The target is a copper-binding protein, or possibly one domain of it, and the binder is a 117-residue nanobody. The site spans several of the target's strands, the loops beside them and a small helical segment, and it mixes aromatic and methionine side chains with charged ones.

Target sequence: MRTIFLSALVGASVSFASYTVQANQTWQGHGVVQSISDSAVMLRHEAIPELKWPAMTMPFTLSAGATLNDAKPGDEVTFTLERAGDGFQIISLTPAR

Starting nanobody: QVQLQESGGGLVEAGGSLRLSCLGSGLSISGYIMGWFRQAPGKEREFVASISWSGGKTNYADSVKGRFTISRDNAKNTVYLQMSSLKPEDTAVYYCAGFSPSSPPVWGQGTQVTVSS

Predicted starting complex, target first:
């Protein structure tokens, strides 16, 4: 007569919380550089349809690693605007020439 | 439907001070970059000041730097523009605006500021 002992194995369930880093949303705009500092650019920009923004002149914060491509006041540029933690910021300026 | 309402405008002598307020109504400003713009007769609307979501970053037009201060109180759903050392060229209708990645910009109806010499 063989007695089989069933050992109850209590498995610990380890729930892994997976954090997915989402890329920030970006938009492209077009405009003329009015002024540039080390931290901001003033743009006279055309409407940005995806944001439903009208044409206006306003400053945008430059991201720390922004690619400026030697943009200067008076240049017509395509700019890439990124949603950042505390607002919008410019991540690139690309002169039309 | 008014979602931003400005107040505090009026007639003031040159060198005087005014404080403009912008109250969100049916709109939480905490998700918006808030700004002030102004428009003088015969001119295009121009940027005056802006403030980030948390208030940690501000921008000013060169013409108002050192004289104007933008601030926000998200708990009171209000943005302020403290104007000091006012000049006749500051005479304009002042507009509050909010900018968000998830909705169109919102604008107030404007408040008149008149600076007499």
């Amino acid at each position: 007569m063989r007695t089989i002992f069933l050992s109850a194995l209590v498995g610990a369930s380890v729930s892994f919380a997976s954090y997915t880093v989402q890329a920030n949303q970006t938009w492209q705009g077009h405009g003329v550089v009015q002024s540039i500092s080390d931290s901001a650019v003033m743009l006279r920009h055309e409407a940005i349809p995806e944001l439903k923004w009208p044409a206006m002149t306003m400053p945008f914060t430059l991201s720390a690693g922004a690619t400026l491509n030697d943009a200067k006041p008076g240049d017509e540029v395509t700019f890439t605007l990124e949603r950042a933690g505390d607002g919008f910021q410019i991540i690139s300026l690309t002169p039309a020439r | 439907q008014v979602q931003l309402q400005e107040s505090g405008g009026g007639l003031v002598e040159a060198g005087g001070s005014l404080r403009l307020s912008c109250l969100g109504s049916g709109l939480s400003i905490s998700g918006y970059i808030m700004g002030w713009f102004r428009q003088a007769p015969g001119k295009e609307r121009e940027f005056v000041a802006s403030i980030s979501w948390s208030g940690g970053k501000t921008n000013y037009a060169d013409s108002v730097k050192g004289r104007f201060t933008i601030s926000r109180d998200n708990a009171k759903n209000t943005v302020y523009l403290q104007m000091s050392s006012l000049k006749p060229e500051d005479t304009a209708v002042y507009y509050c605006a909010g900018f968000s990645p998830s909705s169109p910009p919102v604008w107030g109806q404007g408040t008149q500021v008149t600076v007499s010499s």

Residues are numbered sequentially along each chain, with no antibody numbering scheme. No assay was involved: every structure was modelled, and every outcome came from a computed assessment of the interface.

In the starting model, the nanobody's CDR2 lay against the target loop from Ala84 to Gly87, hydrogen bonding to Asp86. CDR3 met the target's Trp27, Lys52, Trp53, Met56, Arg83 and Phe88, while CDR1 touched Gly87 and Phe88, and framework Phe47 rested on the target's Met58 and Pro59. Both chains have a Trp53, so I specify which is meant. Each candidate carried one substitution and was compared with the parent, meaning the best design up to that point.

P101F, in CDR3, was predicted to leave binding about the same. The proline had packed against the target's Trp27, Arg83 and Phe88, and phenylalanine reached those same residues. There was apparently room for a larger ring, but no reward for it, so the starting design remained the parent.

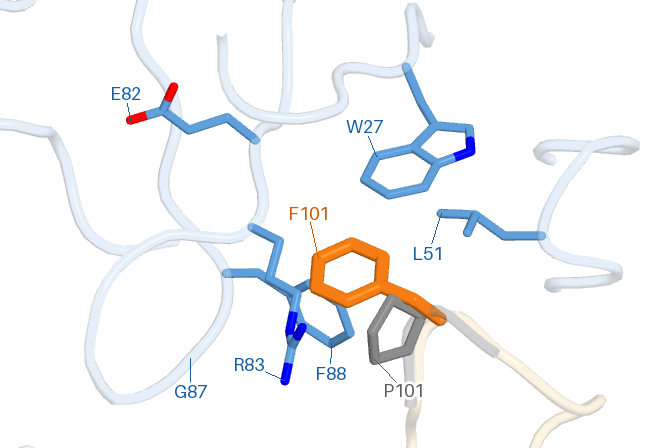
P101F near the target's Trp27, Arg83 and Phe88, with the old side chain in gray, the new one in orange and target residues in blue. The close-ups each come from a single predicted structure, whose polar contacts are dashed; the text counts only contacts that most of the models share.

F99P, also in CDR3, was predicted to impair binding severely. Phe99 had rested against the target's Trp53 and Met56, a natural setting for an aromatic ring, and with proline the nanobody could not be placed reliably. Proline both removes that ring and constrains the backbone, and either could have been responsible.

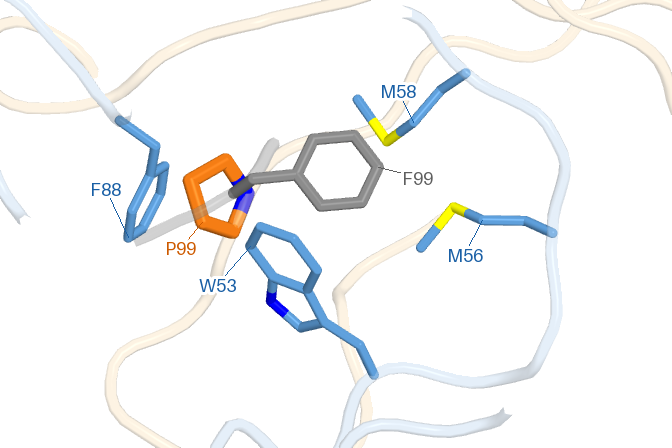
F99P laid onto the parent's pose, with the target's Trp53, Met56, Met58 and Phe88.

With F99W, predicted binding was again greatly impaired. Tryptophan kept the aromatic character, yet the model found no dependable binding arrangement. My inference is that the space beside the target's Trp53 and Met56 was selective about shape and did not suit the wider double ring. Phe99 stayed.

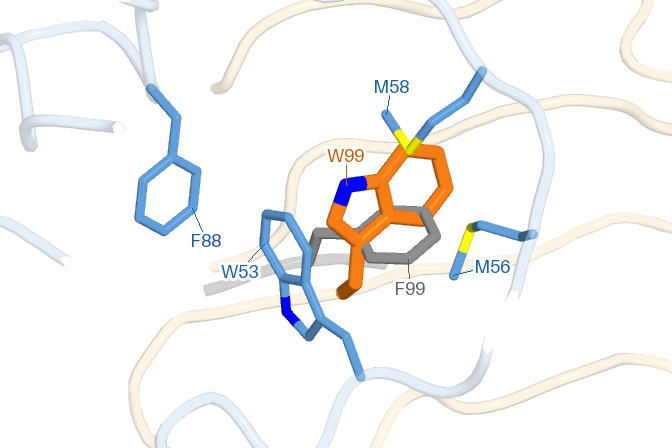
F99W alongside the target's Trp53, Met56, Met58 and Phe88.

P104W, further along CDR3, was predicted to impair binding. Both proline and tryptophan packed against the target's Lys52, and in the candidate the nanobody's Pro105 also reached the target's Pro54. Those contacts do not account for the decline, although losing proline's rigidity may have mattered. The substitution was dropped.

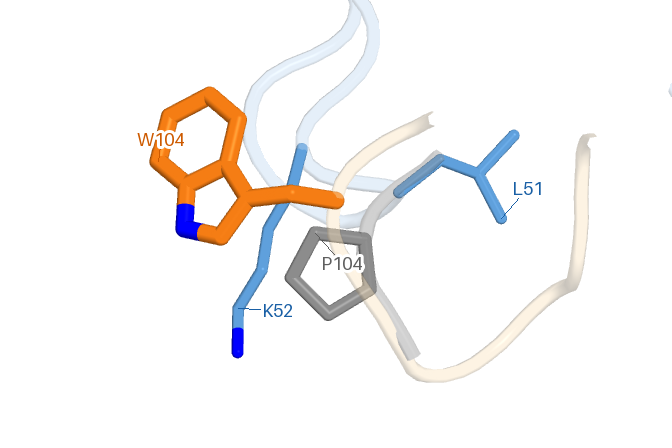
P104W next to the target's Leu51 and Lys52.

S52A, in CDR2, impaired binding in the prediction. Serine had hydrogen bonded to the target's Asp86, whereas alanine could only lie against it. The backbone-to-backbone hydrogen bond between the nanobody's Trp53 and Asp86 disappeared as well. Since serine and alanine differ only by a hydroxyl, that group probably helped hold CDR2 against the aspartate, and Ser52 was retained.

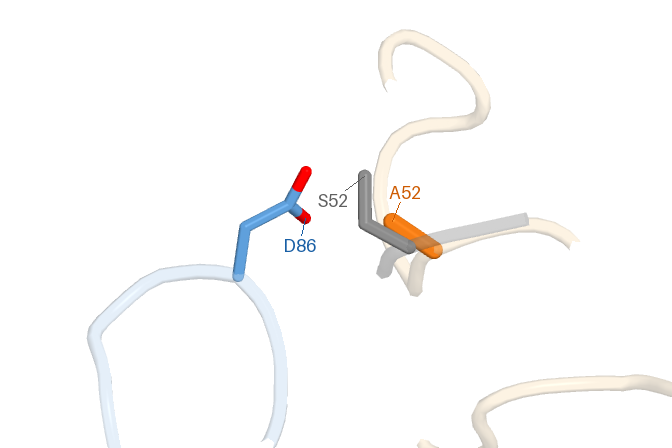
S52A beside the target's Asp86.

For I33P, in CDR1, the prediction was a large impairment of binding. Isoleucine had covered the target's Gly87 and Phe88, while the proline candidate had no trustworthy position on the target. Proline has less reach and no backbone NH, so it may have disturbed both the packing and the local fold. It was not kept.

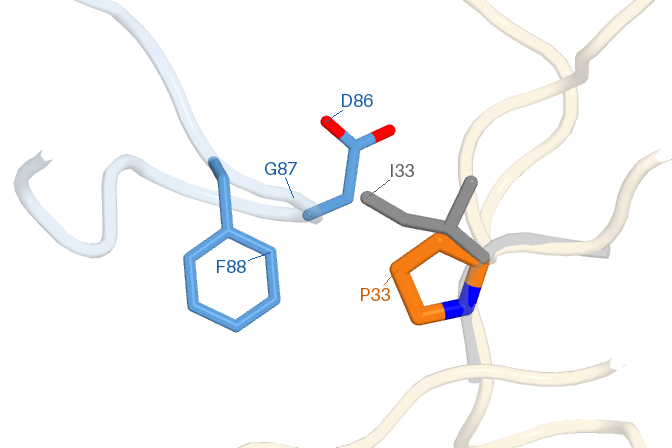
I33P with the target's Asp86, Gly87 and Phe88.

P101S was predicted to improve binding. Serine preserved proline's contacts with the target's Trp27 and Phe88, and replaced simple packing against Arg83 with a hydrogen bond. Next door, the nanobody's Ser100 gained a backbone hydrogen bond to the target's Trp53. Given that phenylalanine had made no difference here, a small polar group and a less constrained backbone seem to have been more useful than bulk. This candidate became the parent.

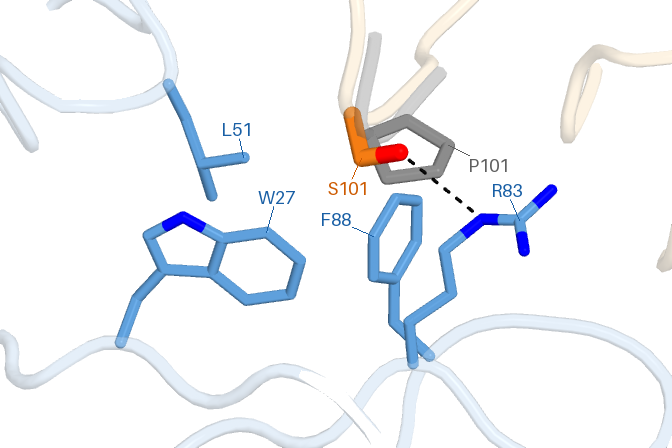
P101S among the target's Trp27, Leu51, Arg83 and Phe88.

F99Y, made on that parent, was predicted to impair binding sharply. Phenylalanine had been touching the target's Trp53, Met56 and Met58, but tyrosine lost Met58, and Ser100 lost its backbone hydrogen bond. New contacts from the nanobody's Pro105 to the target's Lys52 and from framework Trp107 to Met56 did not compensate. The extra hydroxyl was plausibly too long or too polar for this hydrophobic spot, so the parent stood.

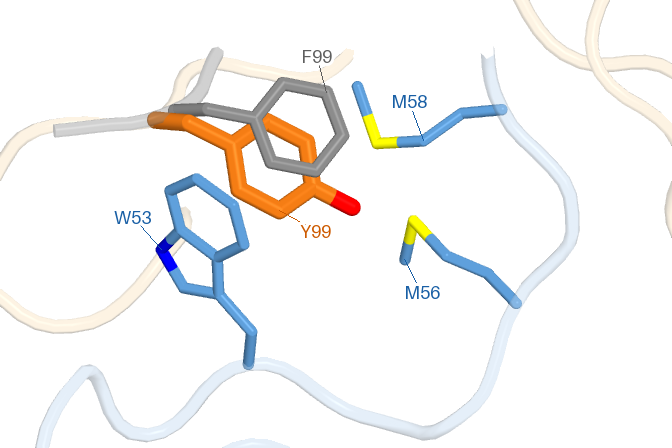
F99Y against the target's Trp53, Met56 and Met58.

S100V left predicted binding essentially unchanged. Valine made the same backbone hydrogen bond to the target's Trp53 as serine, which makes sense for an interaction that does not use the side chain. The nanobody's Asn59 gained a hydrogen bond to the target's Thr61, and Trp107 touched Met56, but without a net benefit. Ser100 stayed.

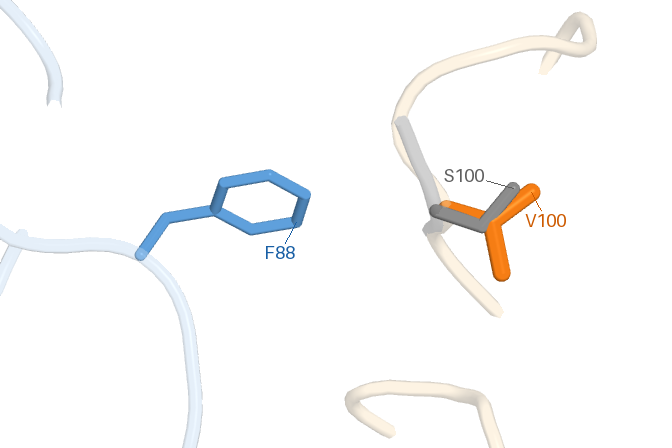
S100V near the target's Phe88.

G55Y, in CDR2, was predicted to impair binding heavily. Glycine had only grazed the target's Asp86, and tyrosine found no consistent partner. The damage appeared in its neighbours: Ser52 lost its hydrogen bond to Asp86, and the nanobody's Trp53 and Ser54 lost backbone hydrogen bonds to it. Phe47 gained contact with the target's Met42, and Pro105 with Lys52, to no avail. Glycine can adopt backbone angles that other residues find costly, so it may have been shaping the turn, and it was retained.

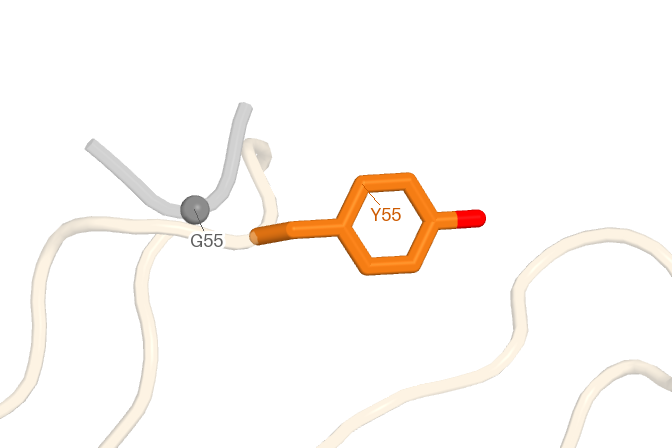
G55Y, with no target residue close enough to be drawn.

W53S in the nanobody's CDR2 also brought a large predicted impairment of binding. Tryptophan had stretched across the target's Arg83, Asp86 and Gly87. Serine still hydrogen bonded to Asp86 and packed against it, but reached neither of the others, and Ser100 lost its bond to the target's Trp53. Added packing from Ser54 on Asp86 and Pro105 on Lys52 did not make up for this. The broad ring seems to have supplied coverage that hydrogen bonds alone could not replace, and the tryptophan stayed.

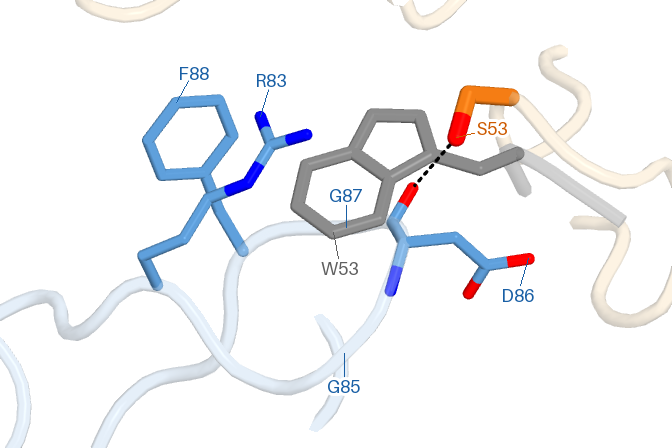
The nanobody's W53S beside the target's Arg83, Gly85, Asp86, Gly87 and Phe88.

K57D, in CDR2, was predicted to improve binding. Lysine had made only glancing contact with the target's Thr61 and Asp86, whereas aspartate sat against Thr61 and hydrogen bonded to it. The nanobody's Asn59 also bonded to Thr61, and its Trp53 reached the target's Phe88. A short carboxylate is a good acceptor for a threonine hydroxyl, which probably counted for more than lysine's loose proximity to an opposite charge. The new parent carried P101S and K57D.

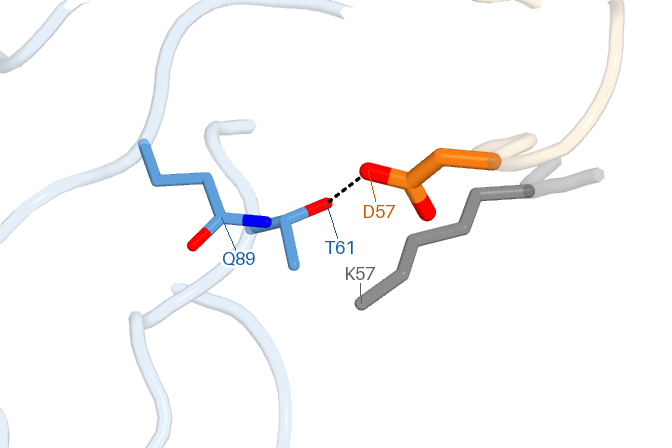
K57D with the target's Thr61 and Gln89.

F99Y was tried again in this background and was predicted to impair binding severely. This time phenylalanine and tyrosine contacted the same target residues, Trp53 and Met56, so the contacts alone did not explain the drop. The repeat suggests that the hydroxyl itself was poorly accommodated, beyond any particular lost contact. The parent kept Phe99.

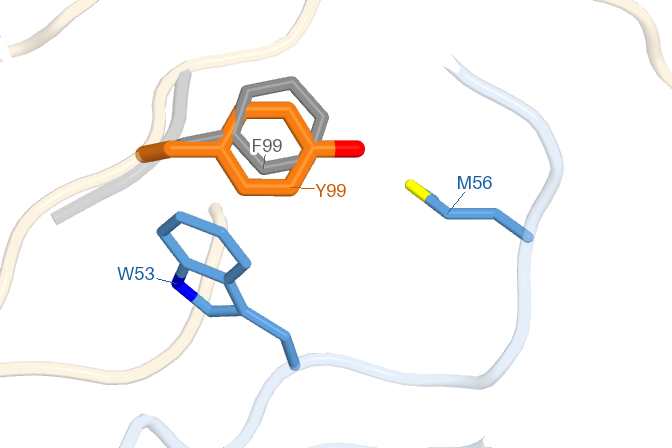
F99Y beside the target's Trp53 and Met56.

S52D was predicted to impair binding drastically. In place of serine's hydrogen bond to the target's Asp86, it put a carboxylate where it would face another, and no reliable complex emerged. Charge repulsion is a likely contributor, along with the larger side chain and the loss of a hydrogen bond donor. The candidate was discarded.

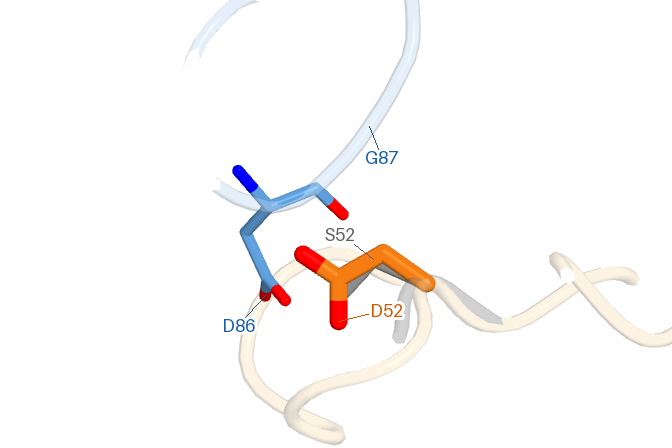
S52D laid onto the parent's pose, near the target's Asp86 and Gly87.

I33L improved predicted binding. Isoleucine had touched the target's Gly87 and Phe88, while leucine touched only Phe88, and the nanobody's Trp53 lost contact with Gly85. The contacts offer no clear reason for the gain. Leucine branches further from the backbone and may have fitted the phenyl ring more comfortably, while keeping the reach that proline lacked. I33L joined P101S and K57D in the parent.

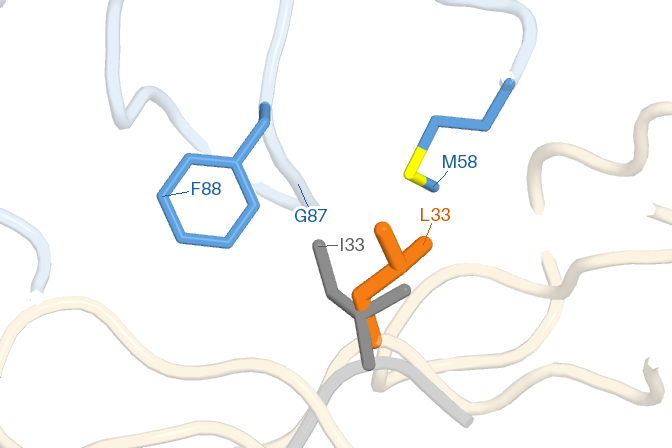
I33L near the target's Met58, Gly87 and Phe88.

G56Y, in CDR2, had no appreciable predicted effect on binding. Glycine's backbone hydrogen bond to the target's Asp86 gave way to a marginal contact from tyrosine. The nanobody's Trp53 also lost a backbone hydrogen bond to Asp86 but regained packing on Gly85. These changes may have offset one another. Position 56 tolerated tyrosine far better than position 55 had, but the parent kept its glycine.

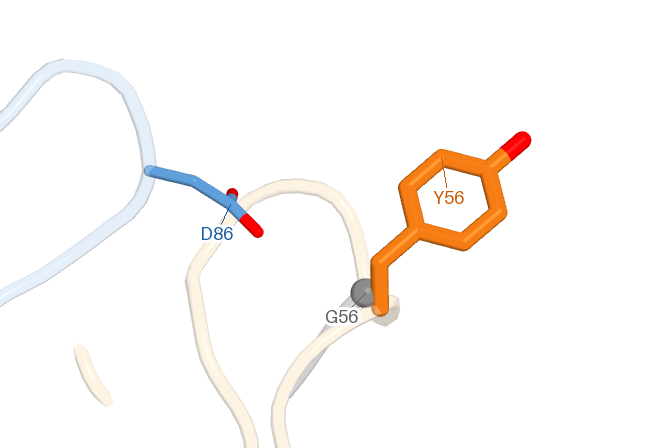
G56Y next to the target's Asp86.

S54Y, in the same loop, was predicted to improve binding. Serine had hydrogen bonded to the target's Asp86 through both backbone and side chain. Tyrosine kept the backbone bond and exchanged the other for packing against the aspartate. The nanobody's Trp53 regained contact with Gly85, though it lost its backbone-to-backbone bond with Asp86. Extra coverage of the target loop apparently outweighed the lost hydrogen bonds, and S54Y was added to the parent.

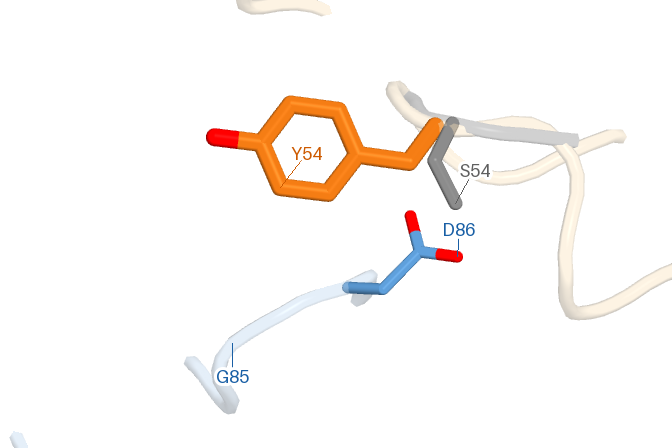
S54Y beside the target's Gly85 and Asp86.

S52H was predicted to impair binding greatly. Serine had still been bonded to the target's Asp86, and with histidine the model could not settle on a credible complex. Histidine can donate a hydrogen bond, so its size was the likelier problem. Together with the alanine and aspartate results, this suggests that position 52 needed a very small side chain that could also donate. The parent was unchanged.

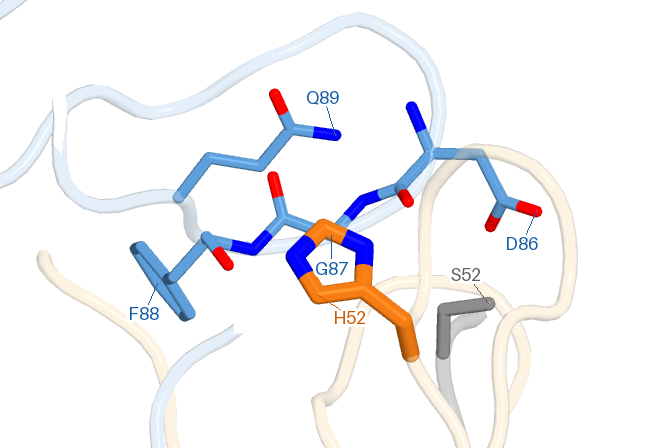
S52H laid onto the parent's pose, with the target's Asp86, Gly87, Phe88 and Gln89.

The best design overall carried I33L, S54Y, K57D and P101S. It was predicted to bind far better than the starting nanobody, and its interface was modelled with confidence.

Final nanobody: QVQLQESGGGLVEAGGSLRLSCLGSGLSISGYLMGWFRQAPGKEREFVASISWYGGDTNYADSVKGRFTISRDNAKNTVYLQMSSLKPEDTAVYYCAGFSSSSPPVWGQGTQVTVSS

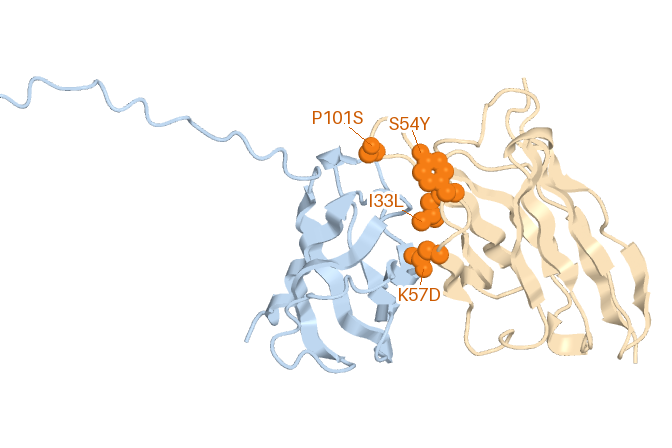
The whole final complex, with the target in pale blue, the nanobody in pale orange and the side chains that differ from the start as orange spheres.

For this target, the predictions favor a CDR2 that closely embraces the Asp86 loop. That means a small hydroxyl at nanobody position 52, tryptophan at 53 spreading from the target's Arg83 to Phe88, tyrosine at 54 against Asp86, and glycine at 55, probably to shape the turn. Beside them, aspartate at 57 and Asn59 offer hydrogen bonds to the target's Thr61.

On the hydrophobic part of the site, they favor phenylalanine at 99 against the target's Trp53, Met56 and Met58, and leucine at 33 against Phe88, with framework Phe37, Phe47 and Trp107 also covering those methionines. Serine suits position 101, near the target's Trp27 and Phe88, although its hydrogen bond to Arg83 did not persist in the final model. Positions 56 and 100 appear more forgiving.

The predictions argue against proline at 33 or 99, tyrosine or tryptophan at 99, and tryptophan in place of Pro104. In CDR2, they argue against removing the hydroxyl at 52 or adding bulk or negative charge there, shrinking the tryptophan at 53, and putting a large side chain at 55.